Tuning a nanobody against a putative pterin-4-alpha-carbinolamine dehydratase

A glutamine near the start of the target chain reached in among the nanobody's side chains, meeting its framework and all three binding loops, the CDRs. It belonged to a putative pterin-4-alpha-carbinolamine dehydratase from Pseudomonadota, whose neighboring loop residues and helices supplied the rest of the site. Every structure and change in binding here was computed, not measured.

The target sequence was: MSQRYLRMDLSIALGALPQWQAHPTRQALQKRYRFDHFNAAFGFMSRVAMFAEKIDHHPEWSNVYNRVDVVLTTHDAGGVTELDVRMAQFMDEAAAQAGATGLSLPVY

The starting nanobody was: QLQLVESGGGLVQAGGSMRLSCAASRNIRTYFVGWHRQAPGKQRELVAKIFFKVTLYADSVKGRFTISRDNTKNTVYLQMNSLKVEDTAVYYCAAFSQRTKTEYWGQGTQVTVSS

This is the structural model for those sequences.
């Protein structure tokens, strides 16, 4: 099974993802997105959901109005893998296309 | 059924370069694709792997080898620079589908690095 995804050093994963953060208590990535309105946030989530199904890897996320909070981890690996890094990259691309204001907004 | 065919192997002098190609019989855009190698009397080892834009390399090849893909040709490449005698092995292309949890292997191509 060496050809499948493998657990990554969190610092290496974050080096590829300058606007993502380590989760404070889990082996996971986190980010918060902000959009102009609910329709933009939901459109972003809908596009991400289709990609998540395509690669069989789904985020832990929640939405309140124009904000989407995201946590990425690979449960069966006990941490972050290439699946999470690719999902994070796709989410950043999709957020930019959805007109997210301040795509680099940190999670606090 | 996915088929993988490696090409580009052969004899090269130490310090030289070589590019391997792995042609897939169908679209592999969503697959993990990589190169493994097996030297005589040794276990097969991962050399490089690519998933979309995410790449991983074995420590022994970092900075010398580059994996890349061309989705329009369903092809993955391994550019090998600064080759060493210890890089001599049979190189295998492999692919893994996350959706179906299925792994596929090519037949291998010999790379021989002479001093």
């Amino acid at each position: 099974m060496s050809q499948r995804y493998l657990r990554m050093d969190l610092s290496i994963a974050l080096g590829a993802l300058p606007q993502w953060q380590a989760h404070p208590t889990r082996q996971a990535l986190q980010k918060r997105y902000r959009f102009d309105h609910f329709n933009a946030a939901f459109g972003f989530m809908s596009r991400v959901a289709m990609f998540a199904e395509k690669i069989d890897h789904h985020p832990e996320w929640s939405n309140v109005y124009n904000r989407v909070d995201v946590v990425l981890t690979t449960h069966d690996a006990g941490g972050v893998t290439e699946l999470d890094v690719r999902m994070a990259q796709f989410m950043d691309e999709a957020a930019a296309q959805a007109g997210a204001t301040g795509l680099s907004l940190p999670v606090y | 059924q996915l088929q993988l065919v490696e090409s580009g192997g052969g004899l090269v002098q130490a310090g030289g370069s070589m590019r391997l190609s792995c042609a897939a019989s169908r679209n592999i855009r969503t697959y993990f694709v990589g190169w493994h190698r097996q030297a005589p009397g040794k276990q097969r080892e991962l050399v490089a792997k690519i998933f979309f834009k995410v790449t991983l390399y074995a420590d022994s090849v970092k900075g010398r080898f580059t994996i890349s893909r061309d989705n329009t040709k369903n092809t993955v490449y391994l550019q090998m620079n600064s080759l060493k005698v210890e890089d001599t092995a049979v190189y295998y292309c492999a692919a893994f589908s996350q959706r179906t949890k299925t792994e596929y292997w090519g037949q291998g191509t010999q790379v021989t690095v002479s001093s």

Numbering runs sequentially along each chain, rather than by an antibody scheme. Each design edited the baseline, meaning the best binder so far.

We begin in CDR3 with Phe96Leu, where the phenylalanine rested against the target's Gln3 and Arg4. The edit was predicted to destabilize the complex greatly. No reliable pose emerged, but leucine may have been a poor substitute for a broad, flat ring along this strand.

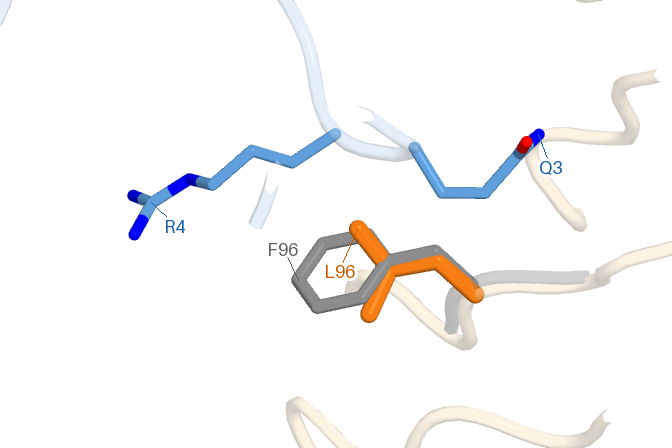
Phe96Leu is laid onto the earlier pose, with the old side chain gray, the new one orange, and target Gln3 and Arg4 blue. Here and below, any dashes link polar atoms that lie close in one sampled model; the discussion ignores those that don't recur across predictions.

Phe32Ile changed a CDR1 residue that touched target Tyr5, Glu82 and Leu83 and made a backbone hydrogen bond to Gln3. It strengthened the predicted association and became the baseline. Isoleucine kept the backbone bond and the Tyr5 contact, while binder Phe96 reached target Tyr5 and binder Glu103 bonded to target Ser2. A smaller hydrophobic group probably let its neighbors settle closer.

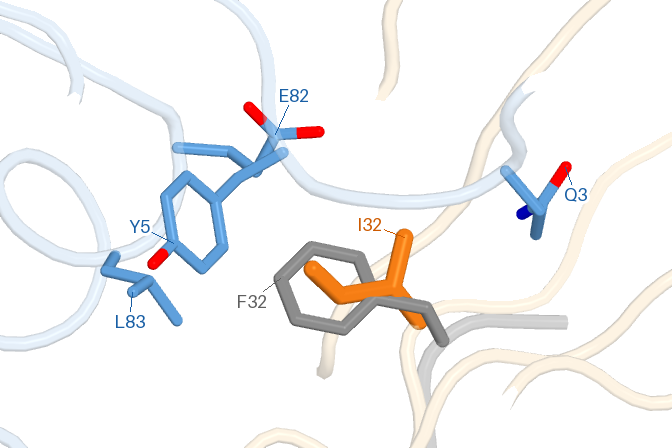
Phe32Ile is shown with target Gln3, Tyr5, Glu82 and Leu83.

Gln98Tyr replaced a CDR3 glutamine that lay against target Tyr5, Asp56 and Leu83 and hydrogen-bonded to the Asp56 backbone. This binder was predicted to fall far short of the baseline. Its placement was uncertain, though the ring may have been too bulky for the space.

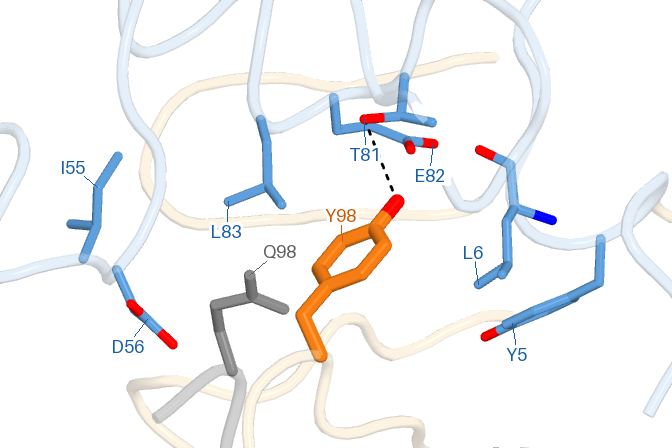
Gln98Tyr appears among target residues including Tyr5, Asp56 and Leu83.

In CDR2, Leu56Gln altered a leucine that only grazed target Met8 and Glu82. The modelled complex became much more stable, and the edit was carried forward. The glutamine hydrogen-bonded to Glu82, and binder Gln98 gained a bond to target Tyr5. An amide likely suited the carboxylate better than a hydrocarbon that could donate no hydrogen bond.

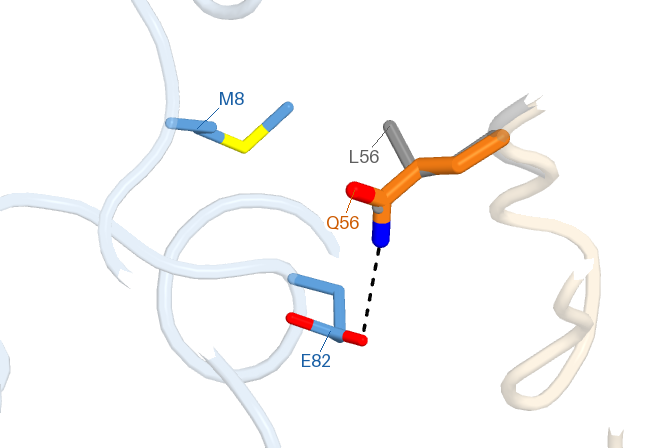
Leu56Gln is shown beside target Met8 and Glu82.

Gln98Pro removed the CDR3 glutamine that now bonded to target Tyr5 as well as the Asp56 backbone. The computed association grew stronger, making this the baseline. Proline gave up those bonds but stayed against target Leu83, and binder Arg99 came to rest on Asp56. Perhaps the compact, rigid ring held the loop in a shape worth more than the lost bonds.

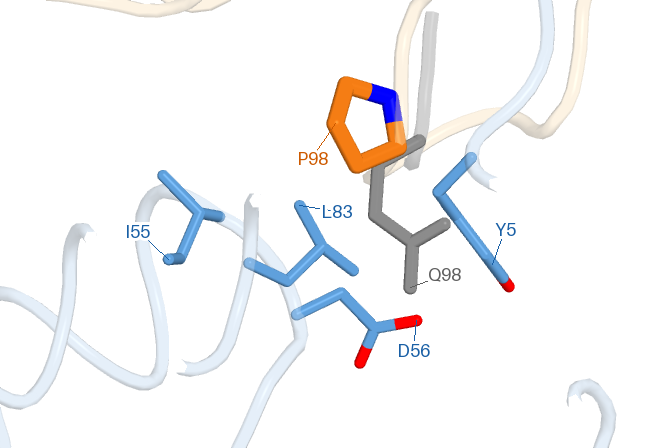
Gln98Pro appears with target Tyr5, Ile55, Asp56 and Leu83.

Gly34Ser added a side chain where CDR1 just brushed target Gln3. The design was predicted to underperform the baseline badly. Serine found no lasting partner, and binder Ile32 and His36 lost their hydrogen bonds to Gln3, although binder Gln56 picked up target Met8. Glycine had probably left room for the target's glutamine.

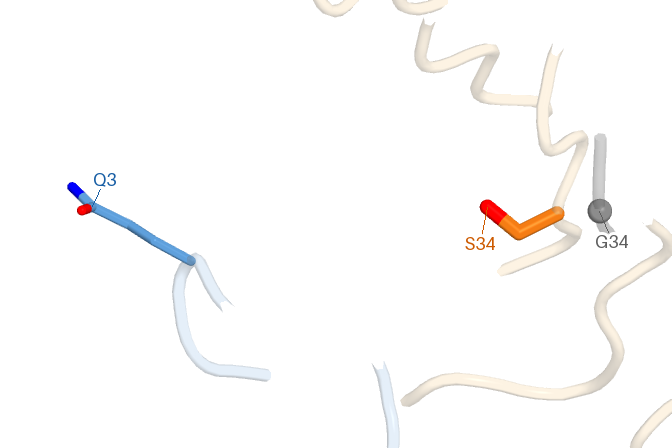
Gly34Ser is shown next to target Gln3.

Arg99Ser shortened the CDR3 residue leaning on target Asp56. Predicted stability was about unchanged, so the baseline stayed. Serine only skimmed target Lys54, Ile55 and Asp56, suggesting that the arginine's length and charge added little.

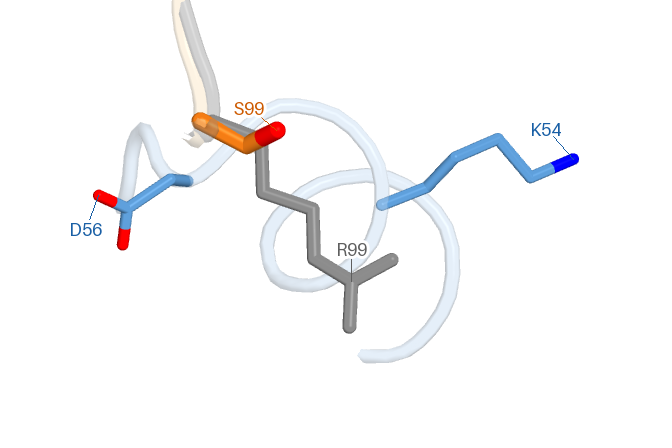
Arg99Ser appears beside target Lys54 and Asp56.

Phe51Trp enlarged a binder CDR2 ring nestled among target Ile55, Glu82, Leu83 and Arg86. It sharply weakened the predicted association. Without a trustworthy pose, we can only infer that this patch between helices had too little room for tryptophan.

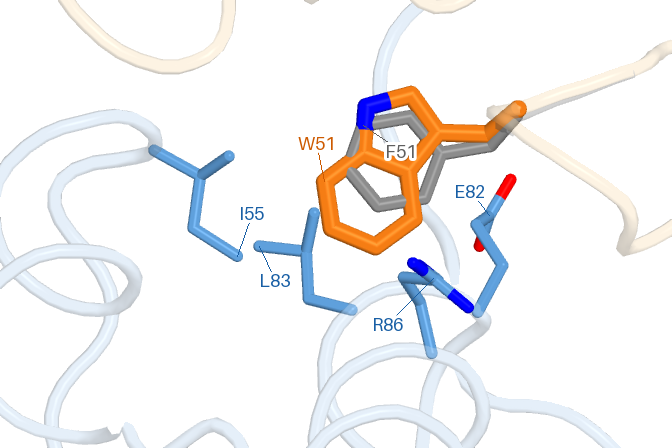
Phe51Trp is laid onto the earlier pose with target Ile55, Glu82, Leu83 and Arg86.

Gly34Arg returned to the CDR1 glycine at the edge of target Gln3. In the predictions, this binder trailed far behind the baseline. Arginine made no stable contact, and although binder Gln56 met target Met8, binder Ile32, Lys49 and Lys53 lost contacts with target Gln3, Arg4 and Gln89, respectively. As with serine, crowding seemed likely.

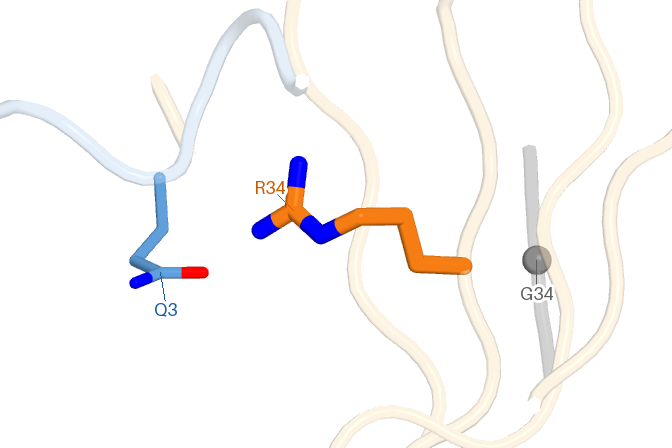
Gly34Arg is shown next to target Gln3.

Ile32Asn exchanged the CDR1 isoleucine that touched target Tyr5 and Glu82 and held the backbone bond to Gln3. The modelled complex was greatly destabilized. Yet asparagine added hydrogen bonds to Gln3 and Glu82 and kept Tyr5, while binder Lys53 slipped off target Gln89. The contacts did not readily explain the drop; burying a polar group may have cost more than its bonds repaid.

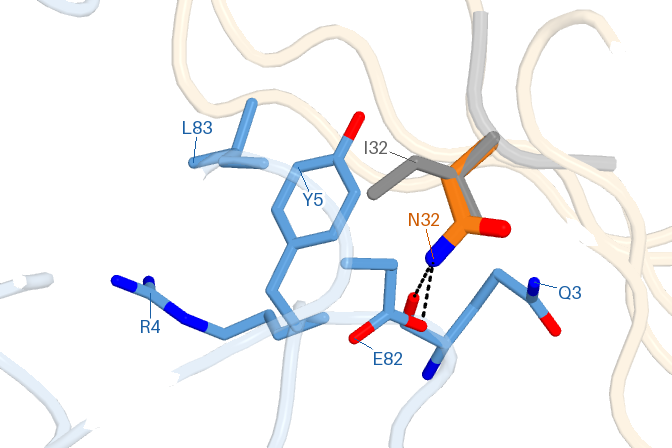
Ile32Asn appears with target Gln3, Arg4, Tyr5, Glu82 and Leu83.

Lys101Met replaced a CDR3 lysine that formed a salt bridge with target Asp56. The computed association was far weaker, with no dependable pose. Methionine offers similar length without charge, so the charge was probably what mattered.

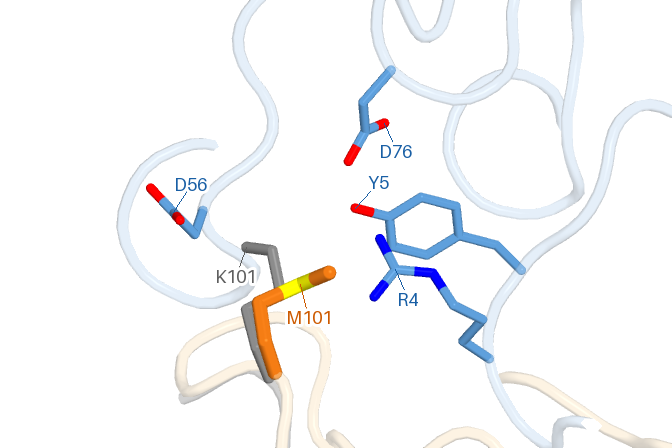
Lys101Met is laid onto the earlier pose with target Arg4, Tyr5, Asp56 and Asp76.

Arg29Gly removed a positive CDR1 side chain close to the target's positive Lys54. This binder was predicted roughly to match the baseline, which was retained. Glycine had no persistent contact. Either the repulsion was mild or added flexibility may have offset its relief.

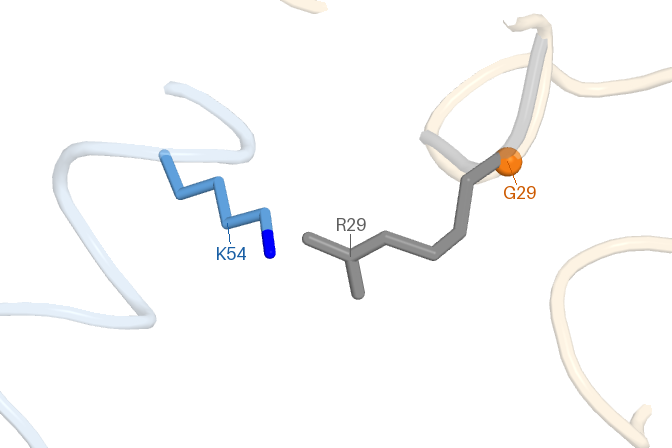
Arg29Gly is shown near target Lys54.

Arg99Thr revisited the CDR3 arginine resting on target Asp56. The edit was predicted to destabilize the complex severely, and the binder could not be placed with confidence. Since serine was tolerated, lost charge seemed an unlikely cause. Threonine's branching near the backbone may instead have disturbed the loop.

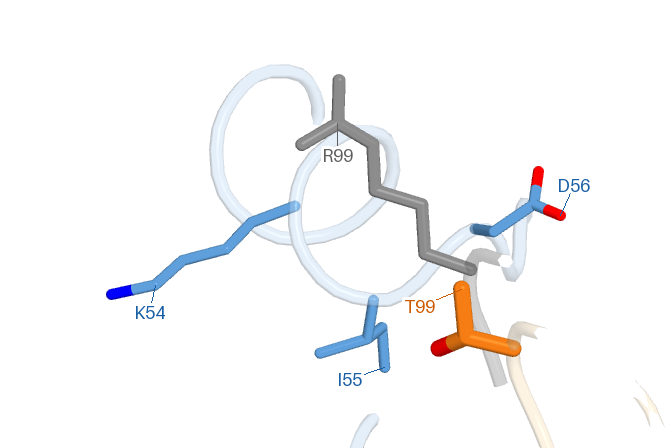
Arg99Thr appears with target Lys54, Ile55 and Asp56.

Val54Leu lengthened a CDR2 side chain seated against target Glu82, Val85 and Arg86. It weakened the modelled association greatly. Leucine kept Val85 and Arg86 but left Glu82, and binder Lys53 lost its contact with target Gln89 and its salt bridge to Glu93. The extra length plausibly pushed the loop off the helix.

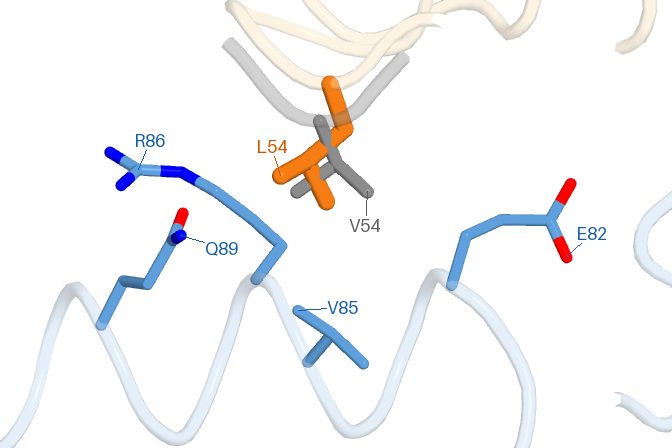
Val54Leu is shown with target Glu82, Val85, Arg86 and Gln89.

Ala94Arg changed a CDR3 alanine that sat against target Gln3. The design was expected to bind far less well than the baseline. Arginine found no steady partner, and although binder Gln56 gained target Met8, binder Ile32, His36 and Lys49 lost hydrogen bonds to the target's Gln3 and Arg4 segment. The long side chain probably displaced that strand.

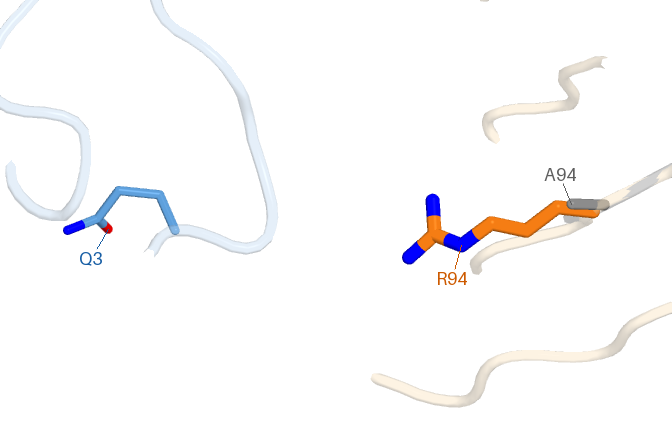
Ala94Arg appears beside target Gln3.

Glu103Thr shortened a CDR3 glutamate that lay along target Gln3 and hydrogen-bonded to its backbone. The predicted complex was much less stable. No clear pose was available, but threonine may have been too short to reach that backbone.

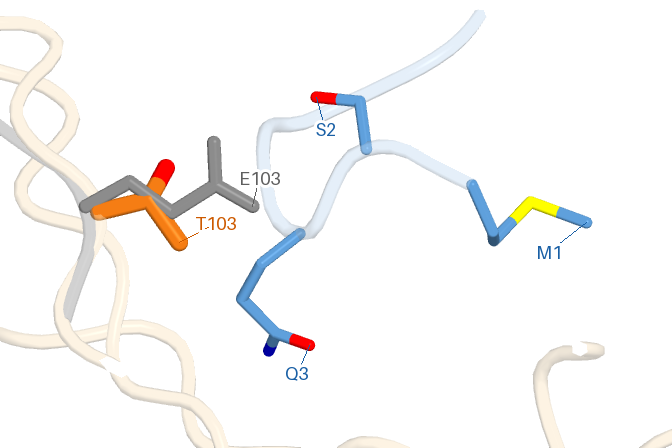
Glu103Thr is laid onto the earlier pose with target Met1, Ser2 and Gln3.

The best design overall was Phe32Ile/Leu56Gln/Gln98Pro, which had a confidently modelled interface and was predicted to bind far better than the start.

Its sequence was: QLQLVESGGGLVQAGGSMRLSCAASRNIRTYIVGWHRQAPGKQRELVAKIFFKVTQYADSVKGRFTISRDNTKNTVYLQMNSLKVEDTAVYYCAAFSPRTKTEYWGQGTQVTVSS

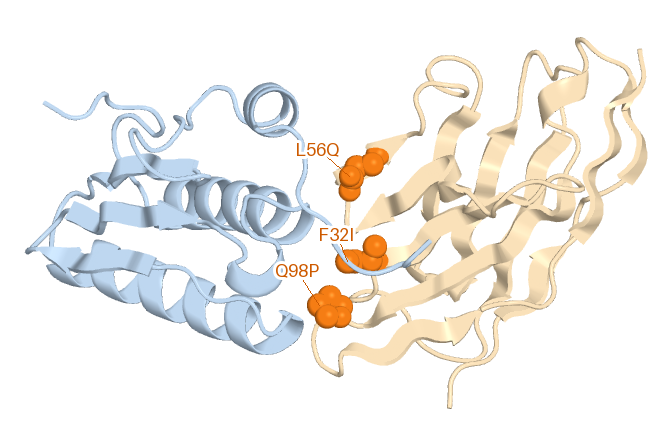
The whole final complex shows the target in pale blue and the binder in pale orange, with the Phe32Ile/Leu56Gln/Gln98Pro side chains as orange spheres.

So what did this target want? Around its Gln3, Arg4 and Tyr5, the predictions favored an open cradle. Binder Gly34 and Ala94 left space, Phe96 supplied an aromatic face, Ile32 gave modest hydrophobic bulk, and His36, Lys49 and Glu103 provided hydrogen bonds.

Along the target's helices, they favored closely fitted nonpolar side chains, namely binder Phe51, Val54 and Pro98. Beside these, the target's acids were best served by a hydrogen-bond donor, binder Gln56, facing Glu82, and a positive charge, binder Lys101, facing Asp56.

Binder Arg29 could give way to glycine, and Arg99 to serine though not threonine. Elsewhere in the binder, the predictions argued against added bulk at 34, 51, 54, 94 and 98, against trimming 96 or 103, against neutralizing 101, and against a polar amide at 32, even one that made extra hydrogen bonds.